Side-chain replacements in a minibinder against an SMI1/KNR4 family protein

Target, an SMI1/KNR4 family protein from Microbacteriaceae (possibly one domain of it): MELVELLRSRNGFYAFESALHVWGVGAVEGEDLREWNRESLWRYAFNGLDRGLTFFAEDIFGGQFGLAGSTVVSFDPETAERVVIAESLEEWAAKVLEDYALLTGHPLAHAWQEEYGALRAGYRLVPKVPFVLGGEYSLSNVVEMRDFEAMRARGALAARIHGSADGTSIEFEF

Starting binder, 77 residues: DDDDDDDEEEEELVERKVKLVLTFLFAFGNDQGQDREEVEELAEEKKEEYKQMFKEGATILEVIAVLFKEFDKRFGR

Here is the predicted structure of the unmutated complex.
């Protein structure tokens, strides 16, 4: 498998000034794909909306790239929406390399690190006002946050928003 | 009908893939704090190898894997 071969060469890595993070397998604590995908770490917060995906990489904001078989799916933690972005890891790699500014959020990652110094491993840039709610892609609207804590916080909101978007609120179905 | 057209399209695809992986090499070298001229030197040393790999059917991910090994050999110790 293409992912396994890549990870044999470098088992977990950051690229594009931390904007892209690819998880390792059997790597040091905090870099293991299996640990990242454990239900109890953060996925429980999404109430099954992320079912069927194995998350292997993420952008600067904690947007997830996941595998469903050979298909690569982009998972938005603010909304729990899923979009097929590639039919294979090879296509995904080509797309990222062609436009990493768009697919990783590199421009803001660069600007933030120019202002505040290197972003720590295990941290992402999380909007204070969610982008889906009109938050700006700007330095004033992001904060450095531990990756799994950021996912937990956004999962809780995404699950509530997703249910409400159907015109049905969980609060209304008491 | 003309196989020459197919060869030109394949050559353009190979050249595009080489450009992508070399762009990655430069970005990655900068991210790792390596001297730009030394990364340029590595890129010049290896670009024909990457091109040949793509001509032989290698994937971008396979070439990136080789690139990582060569980068670490040159700079990581």
């Amino acid at each position: 498998m293409e992912l396994v071969e890549l990870l044999r060469s470098r088992n977990g890595f950051y690229a594009f000034e931390s904007a892209l993070h690819v998880w390792g397998v059997g790597a040091v604590e905090g870099e293991d794909l299996r640990e990242w995908n454990r239900e109890s770490l953060w996925r429980y917060a999404f109430n099954g909306l992320d079912r069927g995906l194995t998350f292997f990489a993420e952008d600067i904001f904690g947007g997830q790239f996941g595998l469903a078989g050979s298909t690569v799916v982009s998972f938005d933690p603010e909304t729990a929406e899923r979009v097929v972005i590639a039919e294979s890891l090879e296509e995904w790699a080509a797309k990222v390399l062609e436009d990493y500014a768009l697919l990783t959020g590199h421009p803001l990652a660069h600007a933030w690190q120019e202002e505040y110094g290197a972003l720590r491993a295990g941290y992402r840039l999380v909007p204070k006002v969610p982008f889906v709610l009109g938050g700006e892609y700007s330095l004033s609207n992001v904060v450095e946050m531990r990756d799994f804590e950021a996912m937990r916080a956004r999962g809780a909101l995404a699950a509530r928003i997703h249910g409400s978007a159907d015109g049905t609120s969980i609060e209304f179905e008491f | 009908d003309d196989d020459d057209d197919d060869d030109e399209e394949e050559e353009e695809l190979v050249e595009r893939k080489v450009k992508l992986v070399l762009t990655f090499l430069f970005a990655f070298g900068n991210d790792q704090g390596q001297d730009r001229e030394e990364v340029e030197e590595l890129a010049e040393e290896k670009k024909e190898e990457y091109k040949q790999m793509f001509k032989e059917g290698a994937t971008i991910l396979e070439v990136i894997a080789v690139l990582f090994k060569e980068f670490d050999k040159r700079f990581g110790r």

The target site combines a nonpolar surface (Leu6, Phe13, Ala15, Phe16, Leu89, Ala93, Leu97) with charged residues, including Arg10, Glu17, Glu90 and Glu98. The binder meets it mainly through helix 1, which carries Leu20, Phe24, Ala27, Phe28 and Asp31, and helix 3, which carries Ile60, Leu61, Phe68 and Asp72. Every structure and effect described here is computed by prediction, not measured. Each step modifies the incumbent, the best design so far, and replacements always refer to the binder.

1. Q: In helix 1, Thr23 has no stable target contact and Asp31 hydrogen-bonds to the backbone of target Glu17. Ala65 in helix 3 grazes target Glu5, Leu6 and Ser9. Is T23N+D31N+A65I predicted to improve on the start?

A: Yes, it is an improvement and becomes the incumbent. Asn31 hydrogen-bonds to the target backbone at Phe16, Glu17 and Ser18, and to the Ser18 side chain. Ile65 rests against target Glu5, Leu6 and Ser9, while Asn23 brushes target Phe16 and Tyr100. A neutral amide may suit this acidic loop, and isoleucine offers more packing surface than alanine, but their contributions cannot be separated.

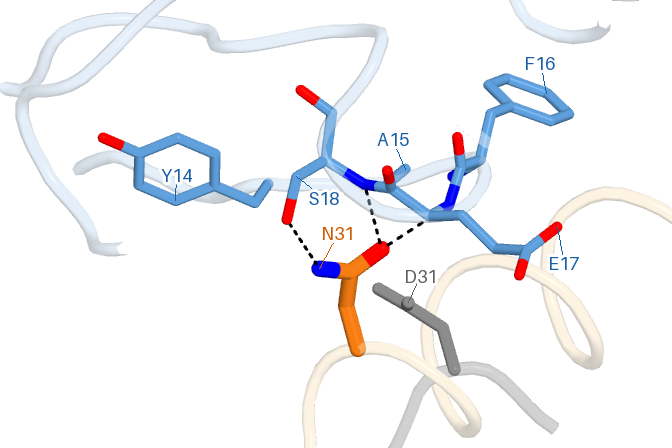
D31N beside target Tyr14 through Ser18, with the old side chain gray, the new one orange and target residues blue. Dashes in these pictures mark polar contacts in a single prediction; the text counts only contacts that most of the models share.

2. Q: Binder Ala27 contacts target Phe16, Phe28 lies against target Arg10 and Phe13, and Ile65 covers target Glu5, Leu6 and Ser9. Would A27V+F28M+I65L make predicted binding worse or better?

A: Far worse, and the binder can no longer be placed reliably. Crowding at position 27 or loss of the ring at 28 could be responsible, though no dependable contacts confirm either.

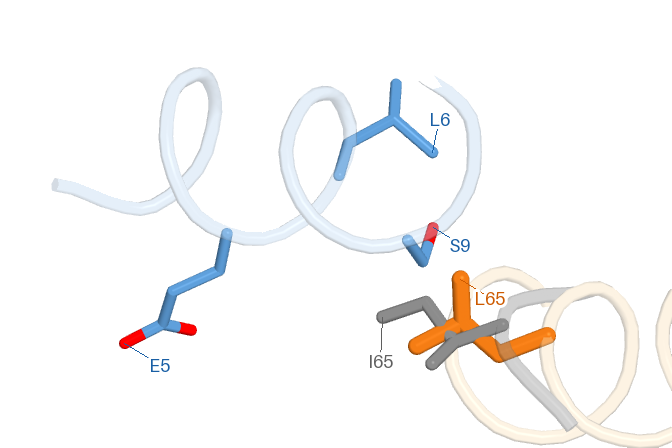
I65L with target Glu5, Leu6 and Ser9.

3. Q: Thr59, in a binder loop, meets target Glu90, Ile64 skims target Leu6 and Leu97, and Ile65 sits on target Glu5, Leu6 and Ser9. What verdict does T59S+I64V+I65S earn?

A: Unfavourable; predicted binding falls sharply. Ser59 still meets target Glu90, but Val64 and Ser65 make only glancing contacts. All three side chains shrink, so lost nonpolar packing is a plausible cause.

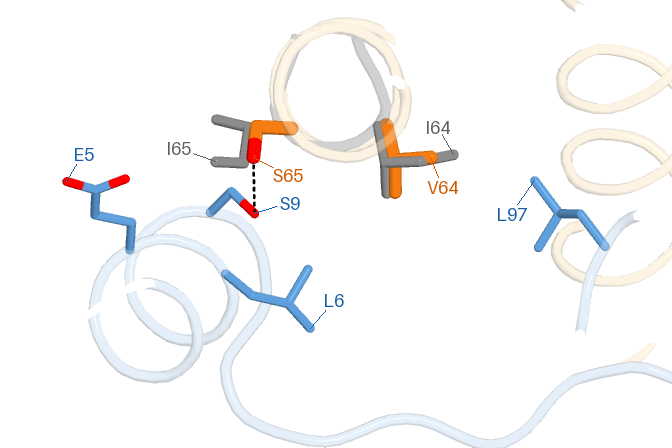
I65S+I64V with target Glu5, Leu6, Ser9 and Leu97.

4. Q: Binder Phe28 contacts target Arg10 and Phe13, Asn31 bonds to the target's Phe16 to Ser18 loop, and Ile65 lies over target Leu6 and its neighbours. Judge F28L+N31F+I65Q: does predicted binding drop?

A: Yes, steeply. Leu28 loses steady contact, and Phe31 leans on target Glu17 without hydrogen bonds. Gln65 keeps its position's packing and bonds to the backbone of target Glu5, apparently too little to offset the losses in helix 1.

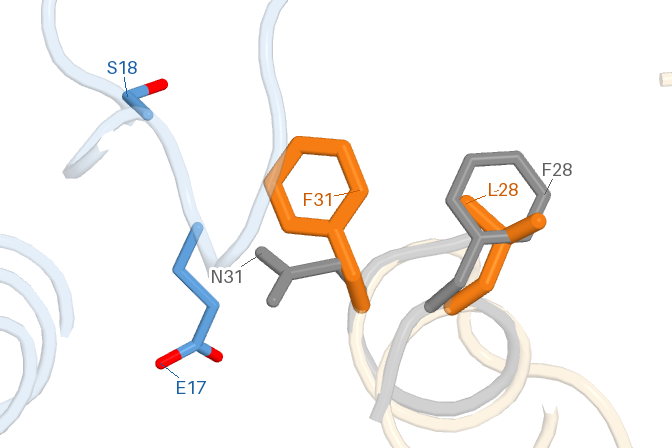
N31F+F28L with target Glu17 and Ser18, the old binder overlaid on the new pose.

5. Q: Binder Asn31 and Ile65 hold those same contacts, and Asp72 forms a salt bridge with target Arg10. Would N31D+I65P+D72S tighten or loosen the modelled grip?

A: Neither, likely, so the incumbent stays. Asp31 keeps a backbone hydrogen bond with target Glu17, and Ser72 gives up the salt bridge. Pro65 contacts target Leu6 and Arg8, while the binder backbone at 65 and 77 bonds to target Ser9 and Arg10 respectively. These gains may balance the losses, or the lost bonds may matter little.

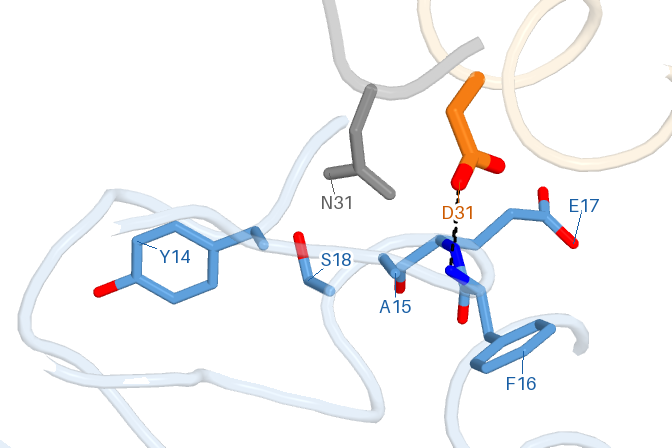
N31D with target Tyr14 through Ser18.

6. Q: Binder Leu20 rests on target Leu97 and Glu98, Asn30 grazes target Glu17, and Phe68 nestles among target Leu6, Ser9, Arg10 and Phe13. Is it true that L20I+N30H+F68M leaves predicted binding unaffected?

A: No, it falls a long way, and no trustworthy pose emerges. Flexible methionine may be a poor substitute for the broad ring at 68, although the other replacements could contribute.

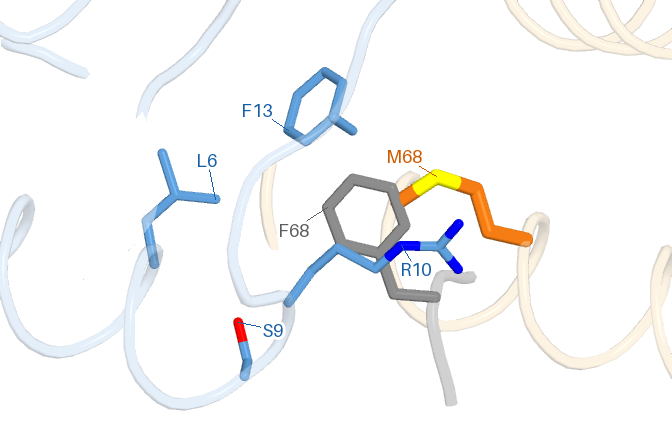
F68M with target Leu6, Ser9, Arg10 and Phe13.

7. Q: Binder Leu20 contacts target Leu97 and Glu98, Val21 just reaches target Leu97, and Asn23 brushes target Phe16 and Tyr100. Is L20Y+V21W+N23F predicted to improve on the incumbent?

A: No, it is a large step backward. Tyr20 keeps the same partners, Phe23 settles against target Phe16 and Tyr100, and Trp21 finds no steady partner. Binder Phe24 and Phe28 both lose target Phe13, and Phe68 loses target Ser9, suggesting that the added bulk disturbs the existing fit.

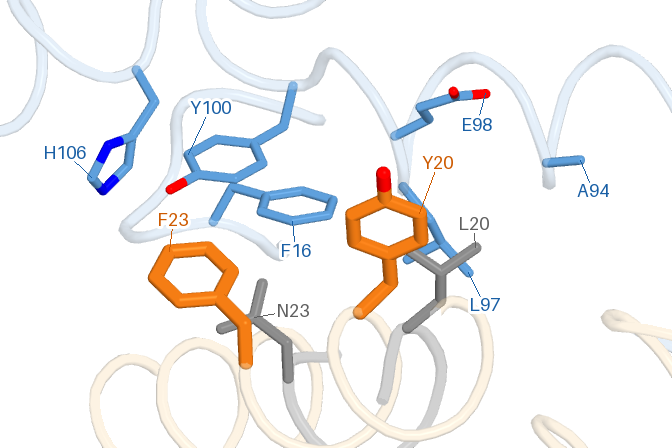
L20Y+N23F with target Phe16, Leu97, Glu98 and Tyr100.

8. Q: Binder Leu20 lies on target Leu97 and Glu98, Thr59 on target Glu90, and Phe68 on target Leu6, Ser9, Arg10 and Phe13. Would L20R+T59Y+F68E make computed binding worse or better?

A: Worse, and the pose changes. Arg20 forms a salt bridge with target Glu98, Tyr59 extends to target Glu2, Glu5 and Leu6, and Glu68 bonds to the backbone of target Phe16 and Glu17. A carboxylate probably suits the ring's former site poorly, and the new contacts do not appear to compensate.

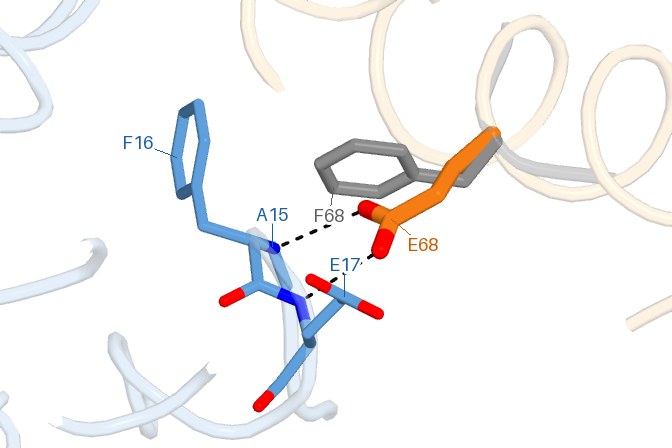
F68E with target Ala15, Phe16 and Glu17, the old binder overlaid on the new pose.

9. Q: Binder Leu61 packs against target Glu2, Leu89, Glu90 and Ala93, its backbone bonding to Glu90. Binder Leu20 and Phe68 have the partners given in the previous question. What is the verdict on L20Y+L61N+F68M?

A: Unfavourable; expected binding goes far down, with no reliable placement. Polar asparagine may fit badly beside target Leu89 and Ala93, but both accompanying replacements also appear in earlier losing variants.

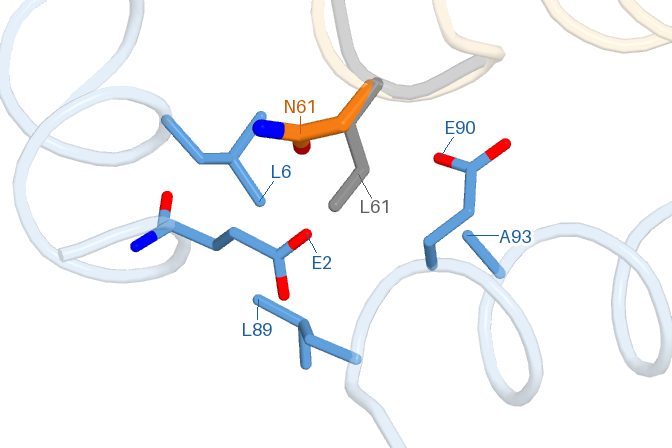
L61N with target Glu2, Leu6, Leu89, Glu90 and Ala93, the variant overlaid on the earlier pose.

10. Q: Binder Asn31 bonds to the target loop around Glu17, Thr59 touches target Glu90, and Ile60 contacts target Ala94 while its backbone bonds to target Glu90. Judge N31M+T59S+I60S: does predicted binding drop?

A: Yes, greatly. Met31 touches target Tyr14, Glu17 and Ser18, Ser59 keeps target Glu90, and Ser60 keeps target Ala94. The hydrogen bonds from positions 31 and 60 vanish, however, which may outweigh new packing on target Met1 and Leu97.

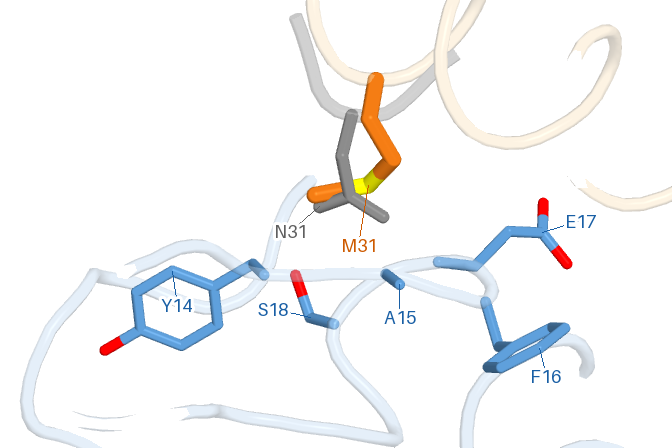
N31M with target Tyr14 through Ser18.

11. Q: Leu13 and Arg16 in helix 1 and Val39 in helix 2 make no lasting target contact. Would L13R+R16H+V39T tighten or loosen the modelled grip?

A: Tighten it, and this variant becomes the incumbent. His16 packs against target Glu98 and hydrogen-bonds to it, while Arg13 and Thr39 remain without steady partners. The shorter histidine may position a donor well for that carboxylate, though indirect effects of the other two cannot be excluded.

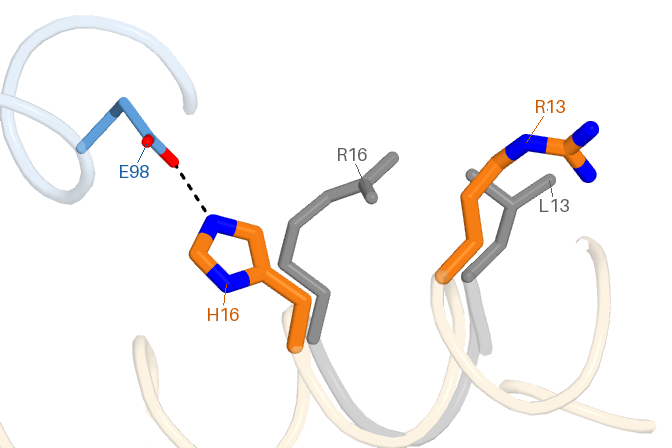
R16H+L13R with target Glu98.

12. Q: Binder Asn23 skims target Phe16 and Tyr100, Ala27 rests on target Phe16, and Lys55 in helix 2 has no stable contact. Is it true that N23T+A27G+K55R leaves predicted binding unaffected?

A: No, it drops sharply. Thr23 contacts target Tyr100, Gly27 only brushes target Glu17, and Arg55 finds no partner. Binder Phe28 and Asn31 also lose some packing. Glycine removes a methyl group and tends to destabilize helices, so it may unsettle this stretch.

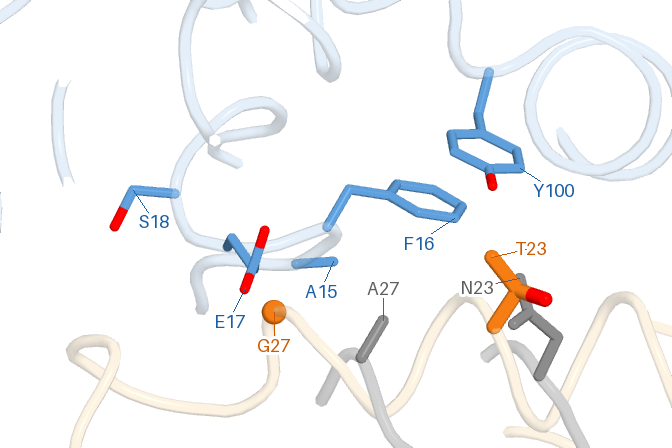
A27G+N23T with target Ala15 through Ser18 and Tyr100.

13. Q: Binder Phe24 sits among target Phe13, Ala15, Phe16 and Leu97, Thr59 meets target Glu90, and Ile64 grazes target Leu6 and Leu97. Is F24Q+T59S+I64V predicted to beat the incumbent?

A: No, it is a major setback, with no dependable pose. Glutamine probably matches that nonpolar patch poorly, but T59S and I64V also feature in the loss at step 3.

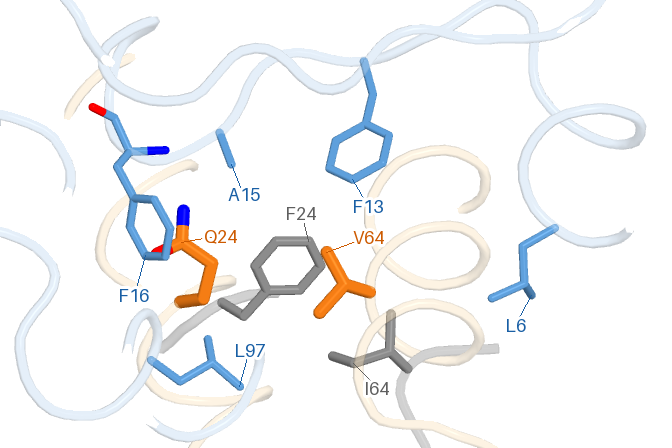
F24Q+I64V with target Leu6, Phe13, Ala15, Phe16 and Leu97.

14. Q: Binder Phe28 touches target Arg10 and Phe13, Leu61 touches target Glu2, Leu89, Glu90 and Ala93, and Ile65 touches target Glu5, Leu6 and Ser9. Would F28N+L61Y+I65V make expected binding worse or better?

A: Much worse, and the binder's position becomes uncertain. Tyrosine may crowd position 61 while the smaller residues leave gaps, though no reliable contacts test this.

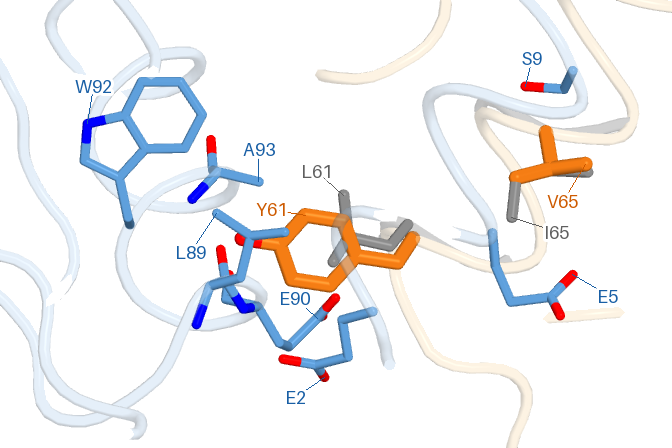
L61Y+I65V with target Glu2, Glu5, Ser9, Leu89, Glu90, Trp92 and Ala93, the variant overlaid on the earlier pose.

15. Q: Binder Phe24 occupies the patch around target Phe16, Asn31 bonds to target Glu17 and Ser18, and Phe71 in helix 3 lacks steady contact. What verdict does F24V+N31R+F71I earn?

A: Unfavourable; computed binding plunges, and no convincing complex forms. Valine may be too small for the patch and arginine too long for the loop, despite target Glu17's opposite charge. F71I could also affect the binder's fold.

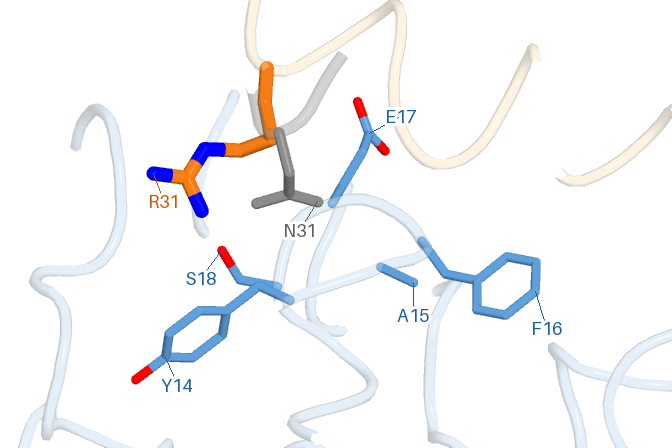
N31R with target Tyr14 through Ser18.

16. Q: Binder Thr59 and Leu61 share target Glu90, Leu61 also covers target Glu2, Leu89 and Ala93, and Ile65 covers target Glu5, Leu6 and Ser9. Judge T59V+L61G+I65V: does predicted binding drop?

A: Yes, severely, leaving no reliable pose. Removing the leucine side chain plausibly costs helix 3 an anchor, though that replacement is not tested alone.

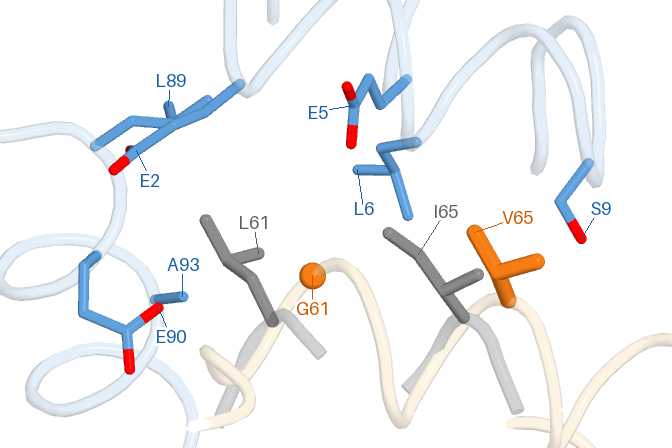
L61G+I65V with target Glu2, Glu5, Leu6, Ser9, Leu89, Glu90 and Ala93.

The best design comes from step 11 and carries T23N+D31N+A65I together with L13R+R16H+V39T. It is predicted to bind far better than the start, with a confidently modelled interface.

Final binder: DDDDDDDEEEEERVEHKVKLVLNFLFAFGNNQGQDREETEELAEEKKEEYKQMFKEGATILEVIIVLFKEFDKRFGR

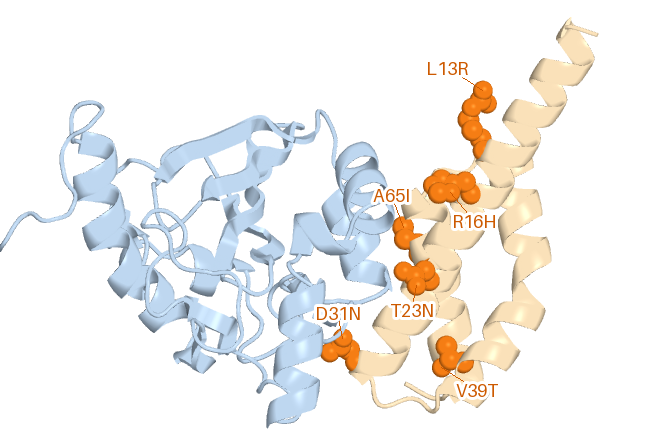
The whole final complex, with the target pale blue, the binder pale orange and side chains that differ from the start as orange spheres.

The predictions favour a binder with a closely fitted nonpolar face. On helix 1, that means leucine at 20 against target Leu97, phenylalanines at 24 and 28 around target Phe13, and a small alanine at 27 against target Phe16. On helix 3, it means leucine at 61 against target Leu89 and Ala93, isoleucine at 65 over target Leu6 (proline is tolerated in one combination), and phenylalanine at 68 beside target Arg10 and Phe13.

Around that face, they favour well-placed hydrogen bonds: a short polar residue at 31, asparagine in the best design, for the target's Glu17 loop; histidine at 16 for target Glu98; and the backbone of 60 and 61, following Thr59, for target Glu90. The salt bridge from binder Asp72 appears dispensable in at least one setting.

They disfavour combinations that replace the interface phenylalanines or Leu61, put bulky residues at 31 or across 20, 21 and 23, or trim helical packing residues to serine or glycine. Because every step changes several residues, each of these preferences is an inference from combined replacements.